The starting design is an antibody Fv against an OmpA-like domain-containing protein from Rhodobacterales.

Target: MPTVTFVFFDDGSAELTASAEDVLKDASRYVRGYENVSIVLAAHMTKAEDLAGNKIDAARFDAVHAKLVELGVDEEKITGGPVGPIEILDTESDNGAADRRVDVGFIVTAP

Starting design: VH: QVQLVQSGAEVKKPGSSVKVSCKASGGSFRRQTISWVRQAPGQGLEWMGGIIIKFDVANYAQKFQGRVTITADESTSTAYMELSSLRSEDTAVYYCARLFFLLPYSFLDVWGKGTTVTVSS VL: QSVLTQPPSVSAAPGQKVTISCSGSSSNIGVGGVSWYQQLPGTAPKLLIYDNNKRPSGIPDRFSGSKSGTSATLGITGLQTGDEADYYCGTWDEFIFIGVVFGGGTKLTVL

In silico complex, binder last:
Amino acid sequence: MPTVTFVFFDDGSAELTASAEDVLKDASRYVRGYENVSIVLAAHMTKAEDLAGNKIDAARFDAVHAKLVELGVDEEKITGGPVGPIEILDTESDNGAADRRVDVGFIVTAP
Amino acid sequence: QVQLVQSGAEVKKPGSSVKVSCKASGGSFRRQTISWVRQAPGQGLEWMGGIIIKFDVANYAQKFQGRVTITADESTSTAYMELSSLRSEDTAVYYCARLFFLLPYSFLDVWGKGTTVTVSS
Amino acid sequence: QSVLTQPPSVSAAPGQKVTISCSGSSSNIGVGGVSWYQQLPGTAPKLLIYDNNKRPSGIPDRFSGSKSGTSATLGITGLQTGDEADYYCGTWDEFIFIGVVFGGGTKLTVL
């Protein structure tokens, strides 16, 4: 299993797509199968979404978190939160679809 | 813009530990992701690990798992890297650097000046 | 051992062009954005190129980058004696989370 997977969202949306739900089902099976594996969620948004002021990154975090709990992941194994748009060195342009996502990172501790 | 100021050079004996500090200024510390990279004399760059400060989540290169601990103190805007059970091969310059954390496009955009750690008997 | 493969050295005369290659795999260069770092003698590395071909503010356009498949190339035109340095490629690897894997570095000599 790679150390991270991604769930993507439509513009201005925190609704989980069918493909996002499939990714989260796989993540749930992995983390529930091992006591030394936990999840960190980093929820993103575009600059345009940030300027709109609706905190869509927090809503994306909440949607993914709630889905993982529904799928049986212990809440104590889930951390993270909204990250917002990430400041970069020299761009004003919105990269769009790549920023409409939640990163699902797996933290593996030594046994 | 963000600047990273590291602690001074260290001379250590084998078997001991070293804790290097990295103080950030010029931005929101809590929003930063900090990586640690070392460079042995005459050698290349080697990623050791990193921390997402907001979440207090650290992740380490497998080579250093069990010997390295990376932490952050939001009250002083300072990240730390502690390497234990030192041996002569750990003689290196240790850099902290800010990770622009946008997977899969992550890169190290701001670097500290480095901290020389010498391990000798 | 470096994860990414670079030639150990390259050389060219002032005013010439040089390229530096970086070879990786589908788990890193194949999925990640490639960055390049310049390390002048006795100094910390500095970001030259990010996201394959983008330059931070203050980096002249004689530095360029490209990516094809699992390989990347740094180009330097109008070579100056001040370009003599070590150059490292880096990228995200799907088997790490909070970091960058590096090439072994290339020493550029300007003769």

Numbering runs sequentially along each chain. Binder residues are marked heavy or light, and all others are the target's. Every structure and binding change here is a computational prediction, not an observation.

Light CDR3 lies along the target's N-terminus, with light F97 reaching V4, V40, G105 and I107. Heavy CDR2 covers V40, A42 and the G80–V83 loop, while heavy CDR3 touches F6, R101, I86, I88 and L89. Each trial is compared with the parent, the best design so far.

Q: Heavy F100 rests on I88, and heavy P104 grazes R101. What follows from heavy F to L at position 100 and P to R at position 104?

A: The pair is expected to enhance affinity and is carried forward. Heavy L100 keeps I88, heavy R104 meets F6, and heavy L103 trades V4 and a hydrogen bond for packing on F8, A98 and R101. Losing proline may let the loop resettle, though neither change is isolated.

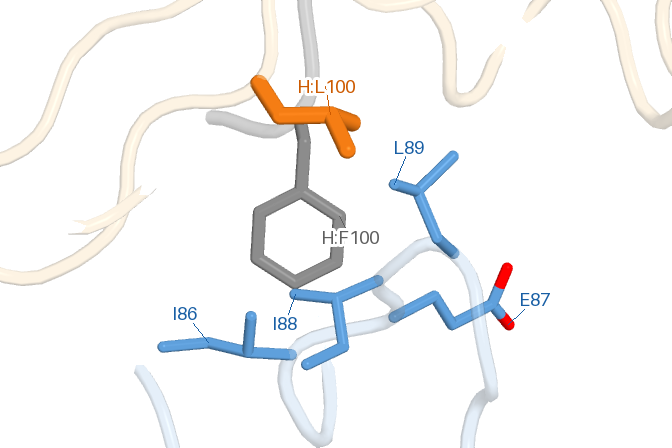
Heavy F to L at position 100 near I86–L89, with the old side chain gray, the new one orange and target residues blue. Here and below, any dashes link polar atoms that lie close in one sampled model; the text follows the consensus of the predictions, so the two can differ.

Q: Heavy L102 touches I86 and I88, while light F97 contacts V4, V40, G105 and I107 and hydrogen-bonds to T3 through its backbone. What about heavy L to R at position 102 with light F to I at position 97?

A: This trial comes out far behind in the prediction, and no reliable binding arrangement emerges. Charge beside two isoleucines and loss of a broad ring could both hurt.

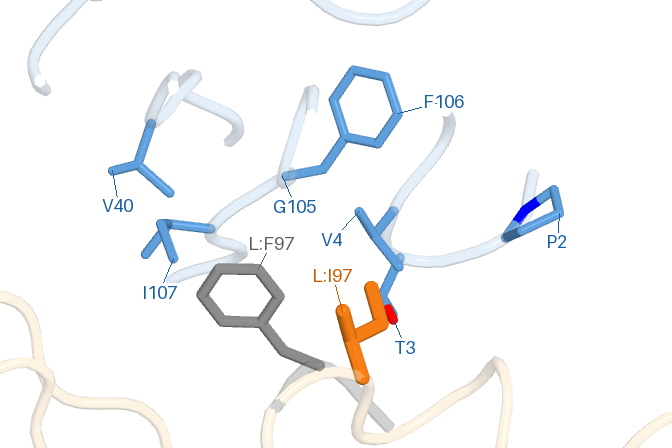
Light F to I at position 97, overlaid on the parent's pose near V4, V40, G105 and I107.

Q: Heavy Y105 has no lasting target contact. Does heavy Y to K at position 105 matter?

A: The variant is predicted to bind more tightly and becomes the parent. The lysine makes no steady contact either, but heavy F101 gains H44, suggesting an indirect effect on the loop.

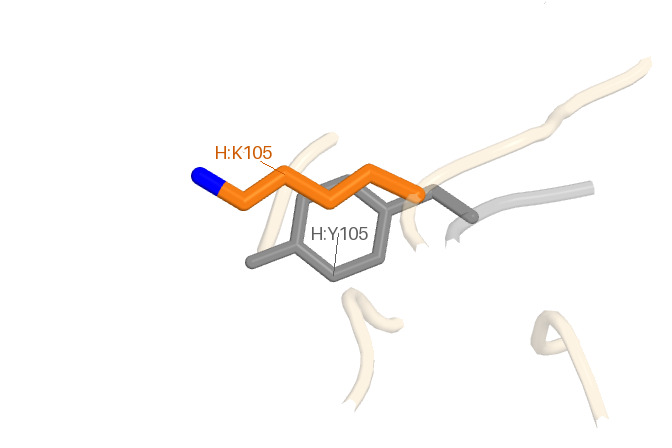
Heavy Y to K at position 105, with no target residue close enough to draw.

Q: Heavy R31 hydrogen-bonds to the P85 backbone, and light E94 touches P2 and bonds through its backbone to T3. How do heavy R to W at position 31 and light E to W at position 94 fare?

A: They are far inferior by the score, leaving the binding mode uncertain. Either bulky ring might crowd a target loop.

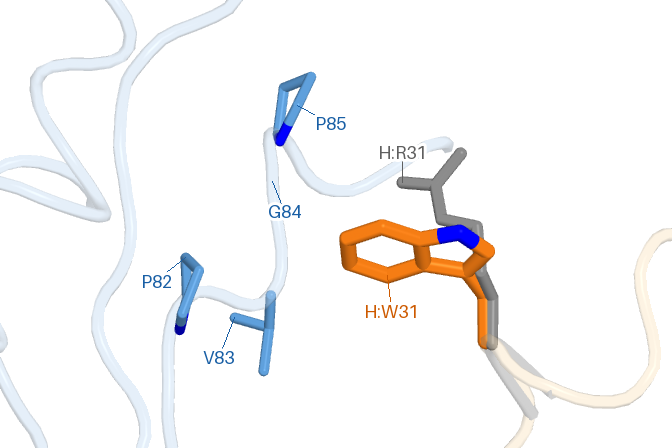
Heavy R to W at position 31, overlaid on the parent's pose near P82–P85.

Q: Heavy V57 sits against V40 and I107. What does heavy V to A at position 57 do?

A: It is expected to reduce affinity sharply. Alanine keeps V40 but loses I107, and heavy F101 shifts from H44 to F6. A lone methyl group probably underfills this hydrophobic spot.

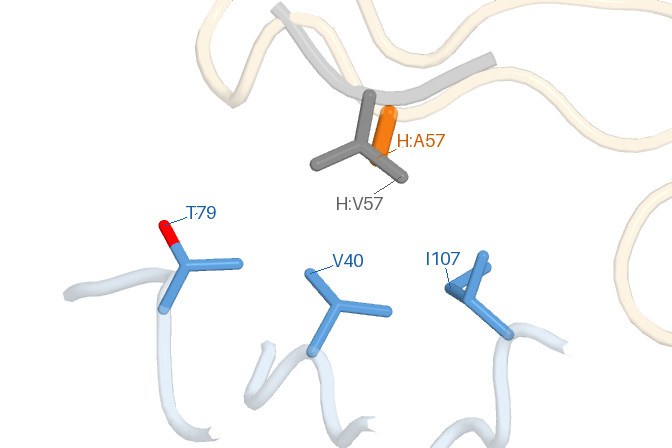
Heavy V to A at position 57 beside V40, T79 and I107.

Q: Heavy K54 hydrogen-bonds to the P82 backbone, and light F97 contacts T3, V4, V40 and G105. What comes of heavy K to M at position 54 with light F to P at position 97?

A: The variant is predicted to bind far more weakly and cannot be placed with confidence. Methionine cannot donate lysine's hydrogen bond, and proline lacks both the aromatic ring and a backbone NH, so either could be responsible.

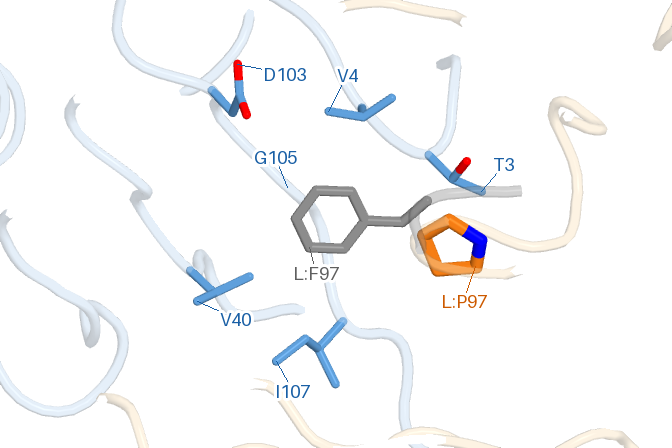
Light F to P at position 97 near T3, V4, V40 and G105.

Q: Heavy F107 has no steady contact in this parent, while light E94 holds P2 and T3. How about heavy F to M at position 107 and light E to M at position 94?

A: The prediction is about level, so the parent stays. Heavy M107 finds no steady partner, and light M94 keeps the same contacts, probably because those hydrogen bonds use its backbone. Light K54 gains a salt bridge to E92, while heavy F101 swaps H44 for F6.

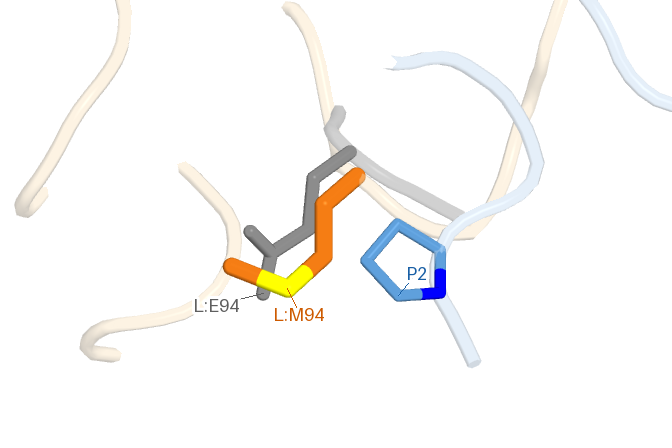
Light E to M at position 94 beside P2.

Q: Heavy I52 has no regular partner, and heavy F55 covers V40, A42, G80, G81 and V83. What happens with heavy I to L at position 52 and F to V at position 55?

A: The pair comes out ahead in the prediction and is kept. Heavy L52 reaches V83, and heavy V55 retains G80, G81 and V83. Heavy K54 exchanges its hydrogen bond for packing on P82 and V83, and I107 passes from heavy V57 to heavy N59. A smaller side chain may let the loops nestle together, but the credit cannot be divided.

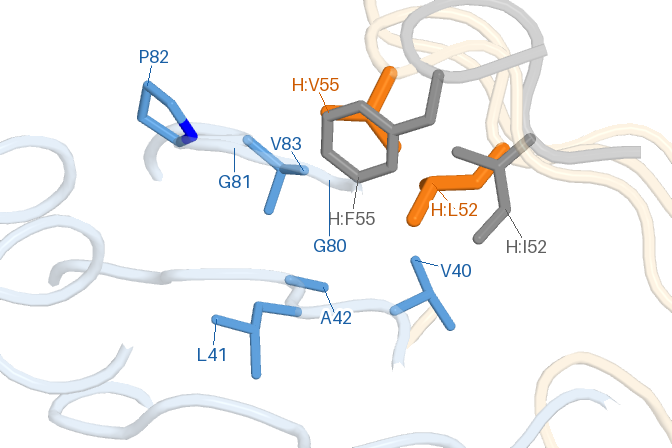
Heavy I to L at position 52 and F to V at position 55 near V40, A42 and G80–V83.

Q: Heavy R31 now leans on P85, and light W92 on V4 and F6. What is the effect of heavy R to Y at position 31 with light W to Y at position 92?

A: The variant is inferior by the score. Heavy Y31 moves to V83, while light Y92 keeps both partners. The lost charge or the smaller ring may be the cost.

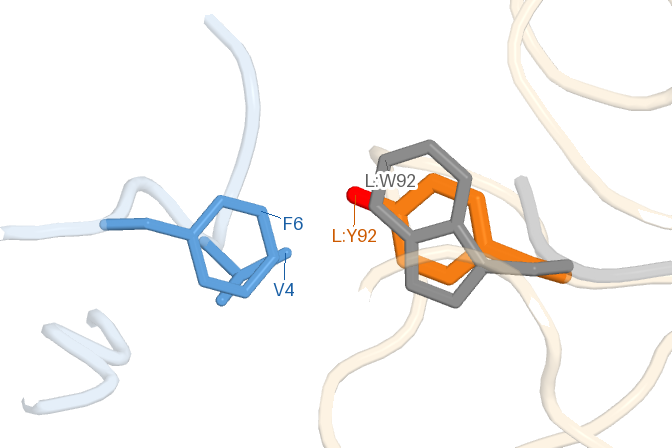
Light W to Y at position 92 beside V4 and F6.

Q: Heavy S106 makes no persistent target contact. What of heavy S to Q at position 106?

A: It is predicted to bind much more weakly. Glutamine makes none either; heavy N59 loses I107, and light F97 regains a backbone bond to T3. These shifts do not readily explain so large a drop.

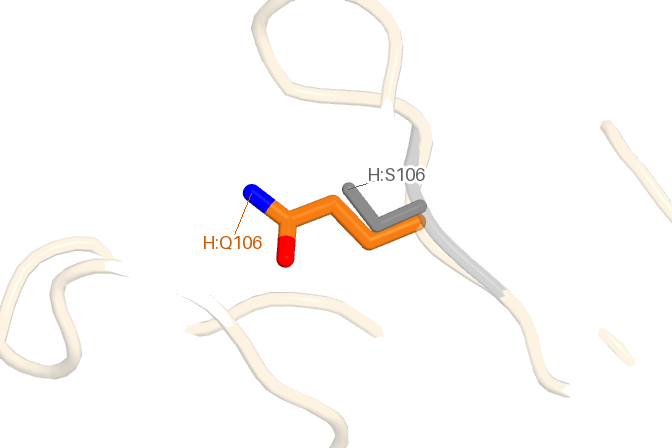
Heavy S to Q at position 106, with no target residue within drawing range.

Q: Light E94 engages P2 and T3, and light F97 lies on V4, V40, D103 and G105. Where do light E to W at position 94 and F to V at position 97 lead?

A: They land far behind in the prediction, without a dependable placement. Both positions adjoin the target's N-terminus, where added bulk or a missing ring could spoil the fit.

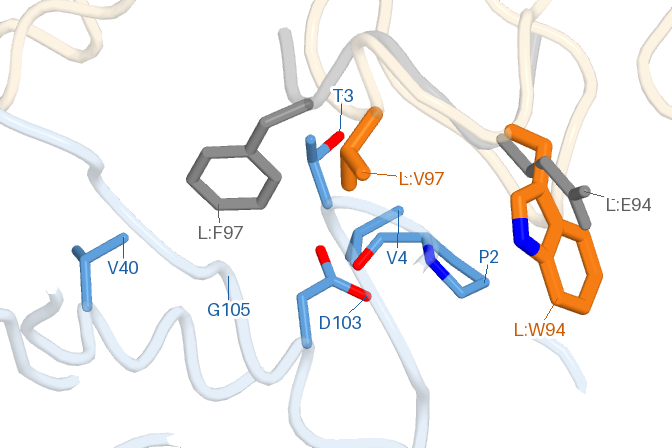
Light E to W at position 94 and F to V at position 97, overlaid on the parent's pose near P2–V4, V40 and G105.

Q: Heavy V57 touches V40, and heavy R104 touches F6. What results from heavy V to A at position 57 plus R to K at position 104?

A: The pair is expected to reduce affinity greatly. Alanine retains V40, but lysine only brushes F6, light W92 loses F6, and heavy F101 loses H44. The alanine was already costly alone, so lysine's share is unclear.

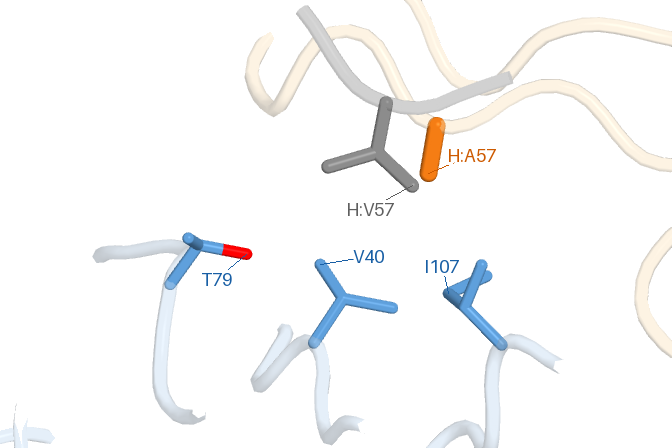
Heavy V to A at position 57 near V40, T79 and I107.

Q: With light F97 on V4, V40, D103 and G105, what does light F to I at position 97 do by itself?

A: It is far inferior by the score, and the model settles on no trustworthy complex. Hydrophobicity alone seems insufficient: a flat ring probably spans the surface around G105 better than a branched chain.

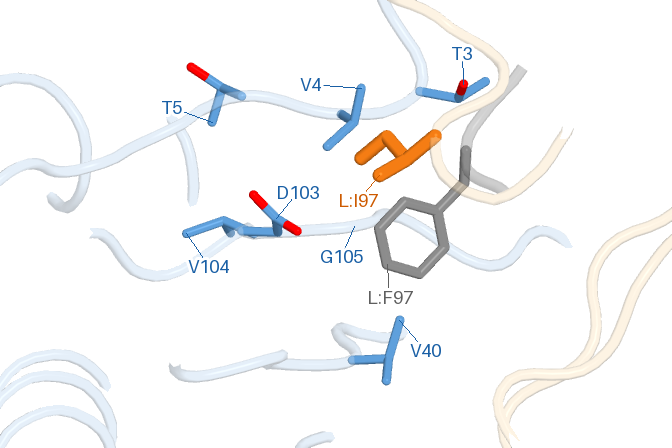
Light F to I at position 97, overlaid on the parent's pose near V4, V40, D103 and G105.

Q: Heavy V57 contacts V40, and the light I96 backbone bonds to T3. How do heavy V to F at position 57 and light I to T at position 96 compare?

A: The variant is predicted to bind far more weakly. Heavy F57 adds I107, but light T96 only skims T3, and heavy N59, heavy L103 and light W92 lose I107, A98 and F6, respectively. The ring may displace more than it adds, though threonine could contribute.

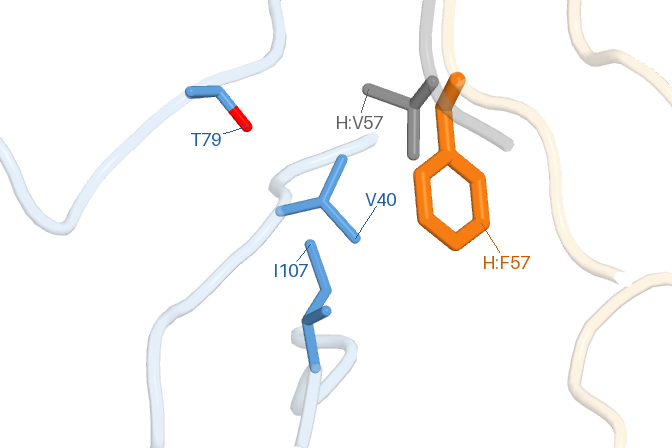
Heavy V to F at position 57 beside V40, T79 and I107.

Q: Heavy V55 lies on G80, G81 and V83, and heavy L100 on E87 and L89. What about heavy V to F at position 55 and L to F at position 100?

A: Restoring both starting residues comes out far behind in the prediction, with no convincing docking. At least one ring apparently fits poorly among the other changes.

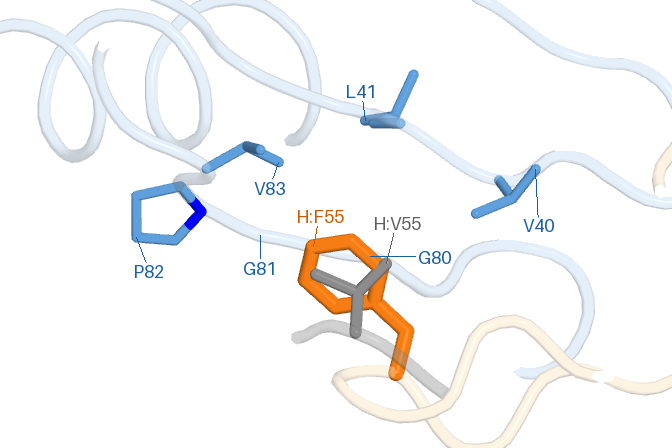
Heavy V to F at position 55 near V40 and G80–V83.

Q: Heavy A58 just grazes I107, and light I96 bonds to T3. What follows from heavy A to V at position 58 with light I to T at position 96?

A: The pair is expected to reduce affinity. Heavy V58 has no steady contact, light T96 again lacks the T3 bond, and light E94 loses P2. Threonine may loosen the hold on the N-terminus, but it is never tested alone.

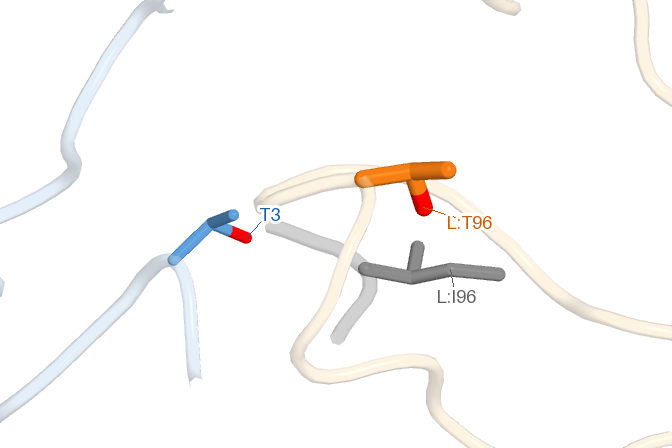
Light I to T at position 96 beside T3.

Q: Heavy S106 has no stable partner, and heavy F107 now rests on L89. What comes of heavy S to Q at position 106 with F to P at position 107?

A: The variant is superior by the score and is kept. Neither new residue holds a target contact, but heavy V57 gains T79, heavy F101 gains A42, and light Y50 bonds to T91, while light E94 loses its P2 contact and T3 bonds. Since glutamine alone fared badly, proline makes the difference here, perhaps by reshaping the loop.

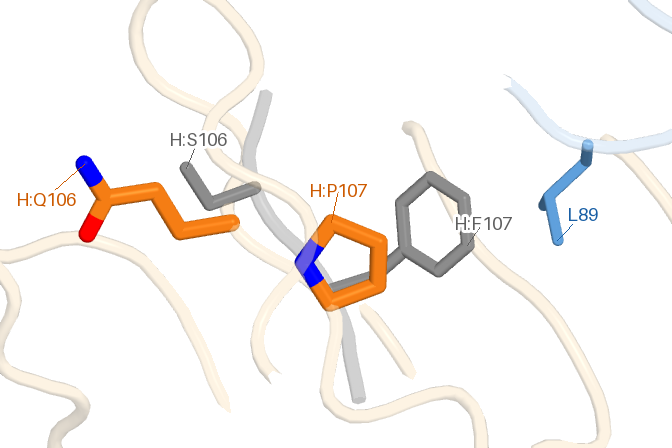
Heavy S to Q at position 106 and F to P at position 107 near L89.

That variant is the best overall, with a confidently modelled interface, and is predicted to bind far more tightly than the start. It carries heavy L52, V55, L100, R104, K105, Q106 and P107, with the light chain unchanged.

Final design: VH: QVQLVQSGAEVKKPGSSVKVSCKASGGSFRRQTISWVRQAPGQGLEWMGGILIKVDVANYAQKFQGRVTITADESTSTAYMELSSLRSEDTAVYYCARLLFLLRKQPLDVWGKGTTVTVSS VL: QSVLTQPPSVSAAPGQKVTISCSGSSSNIGVGGVSWYQQLPGTAPKLLIYDNNKRPSGIPDRFSGSKSGTSATLGITGLQTGDEADYYCGTWDEFIFIGVVFGGGTKLTVL

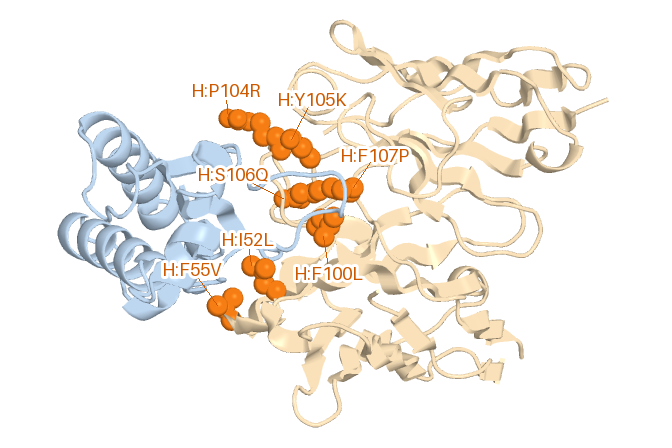
The whole final complex, target pale blue and binder pale orange, with side chains that differ from the start as orange spheres.

Against this target, the predictions favor a hydrophobic center: light F97 and heavy V57 on V40, light W92 and heavy L103 and R104 around F6, and heavy F101 on A42 and H44. Compact aliphatic residues appear to suit the long G80–L89 stretch, with heavy L52 at V83, heavy V55 at the glycines and heavy L100 at E87 and L89. Salt bridges complete the modelled interface, joining heavy R31 to D50, heavy R98 to E87 and light K54 to E92.

The predictions argue against removing the ring at light 97, shrinking heavy 57, restoring phenylalanine at both heavy 55 and 100, or using heavy Q106 without heavy P107. Light W94 and light T96 also look unfavorable, though only in paired changes. Heavy positions 105 to 107 seem to act largely through loop shape, so the predictions favor judging them together.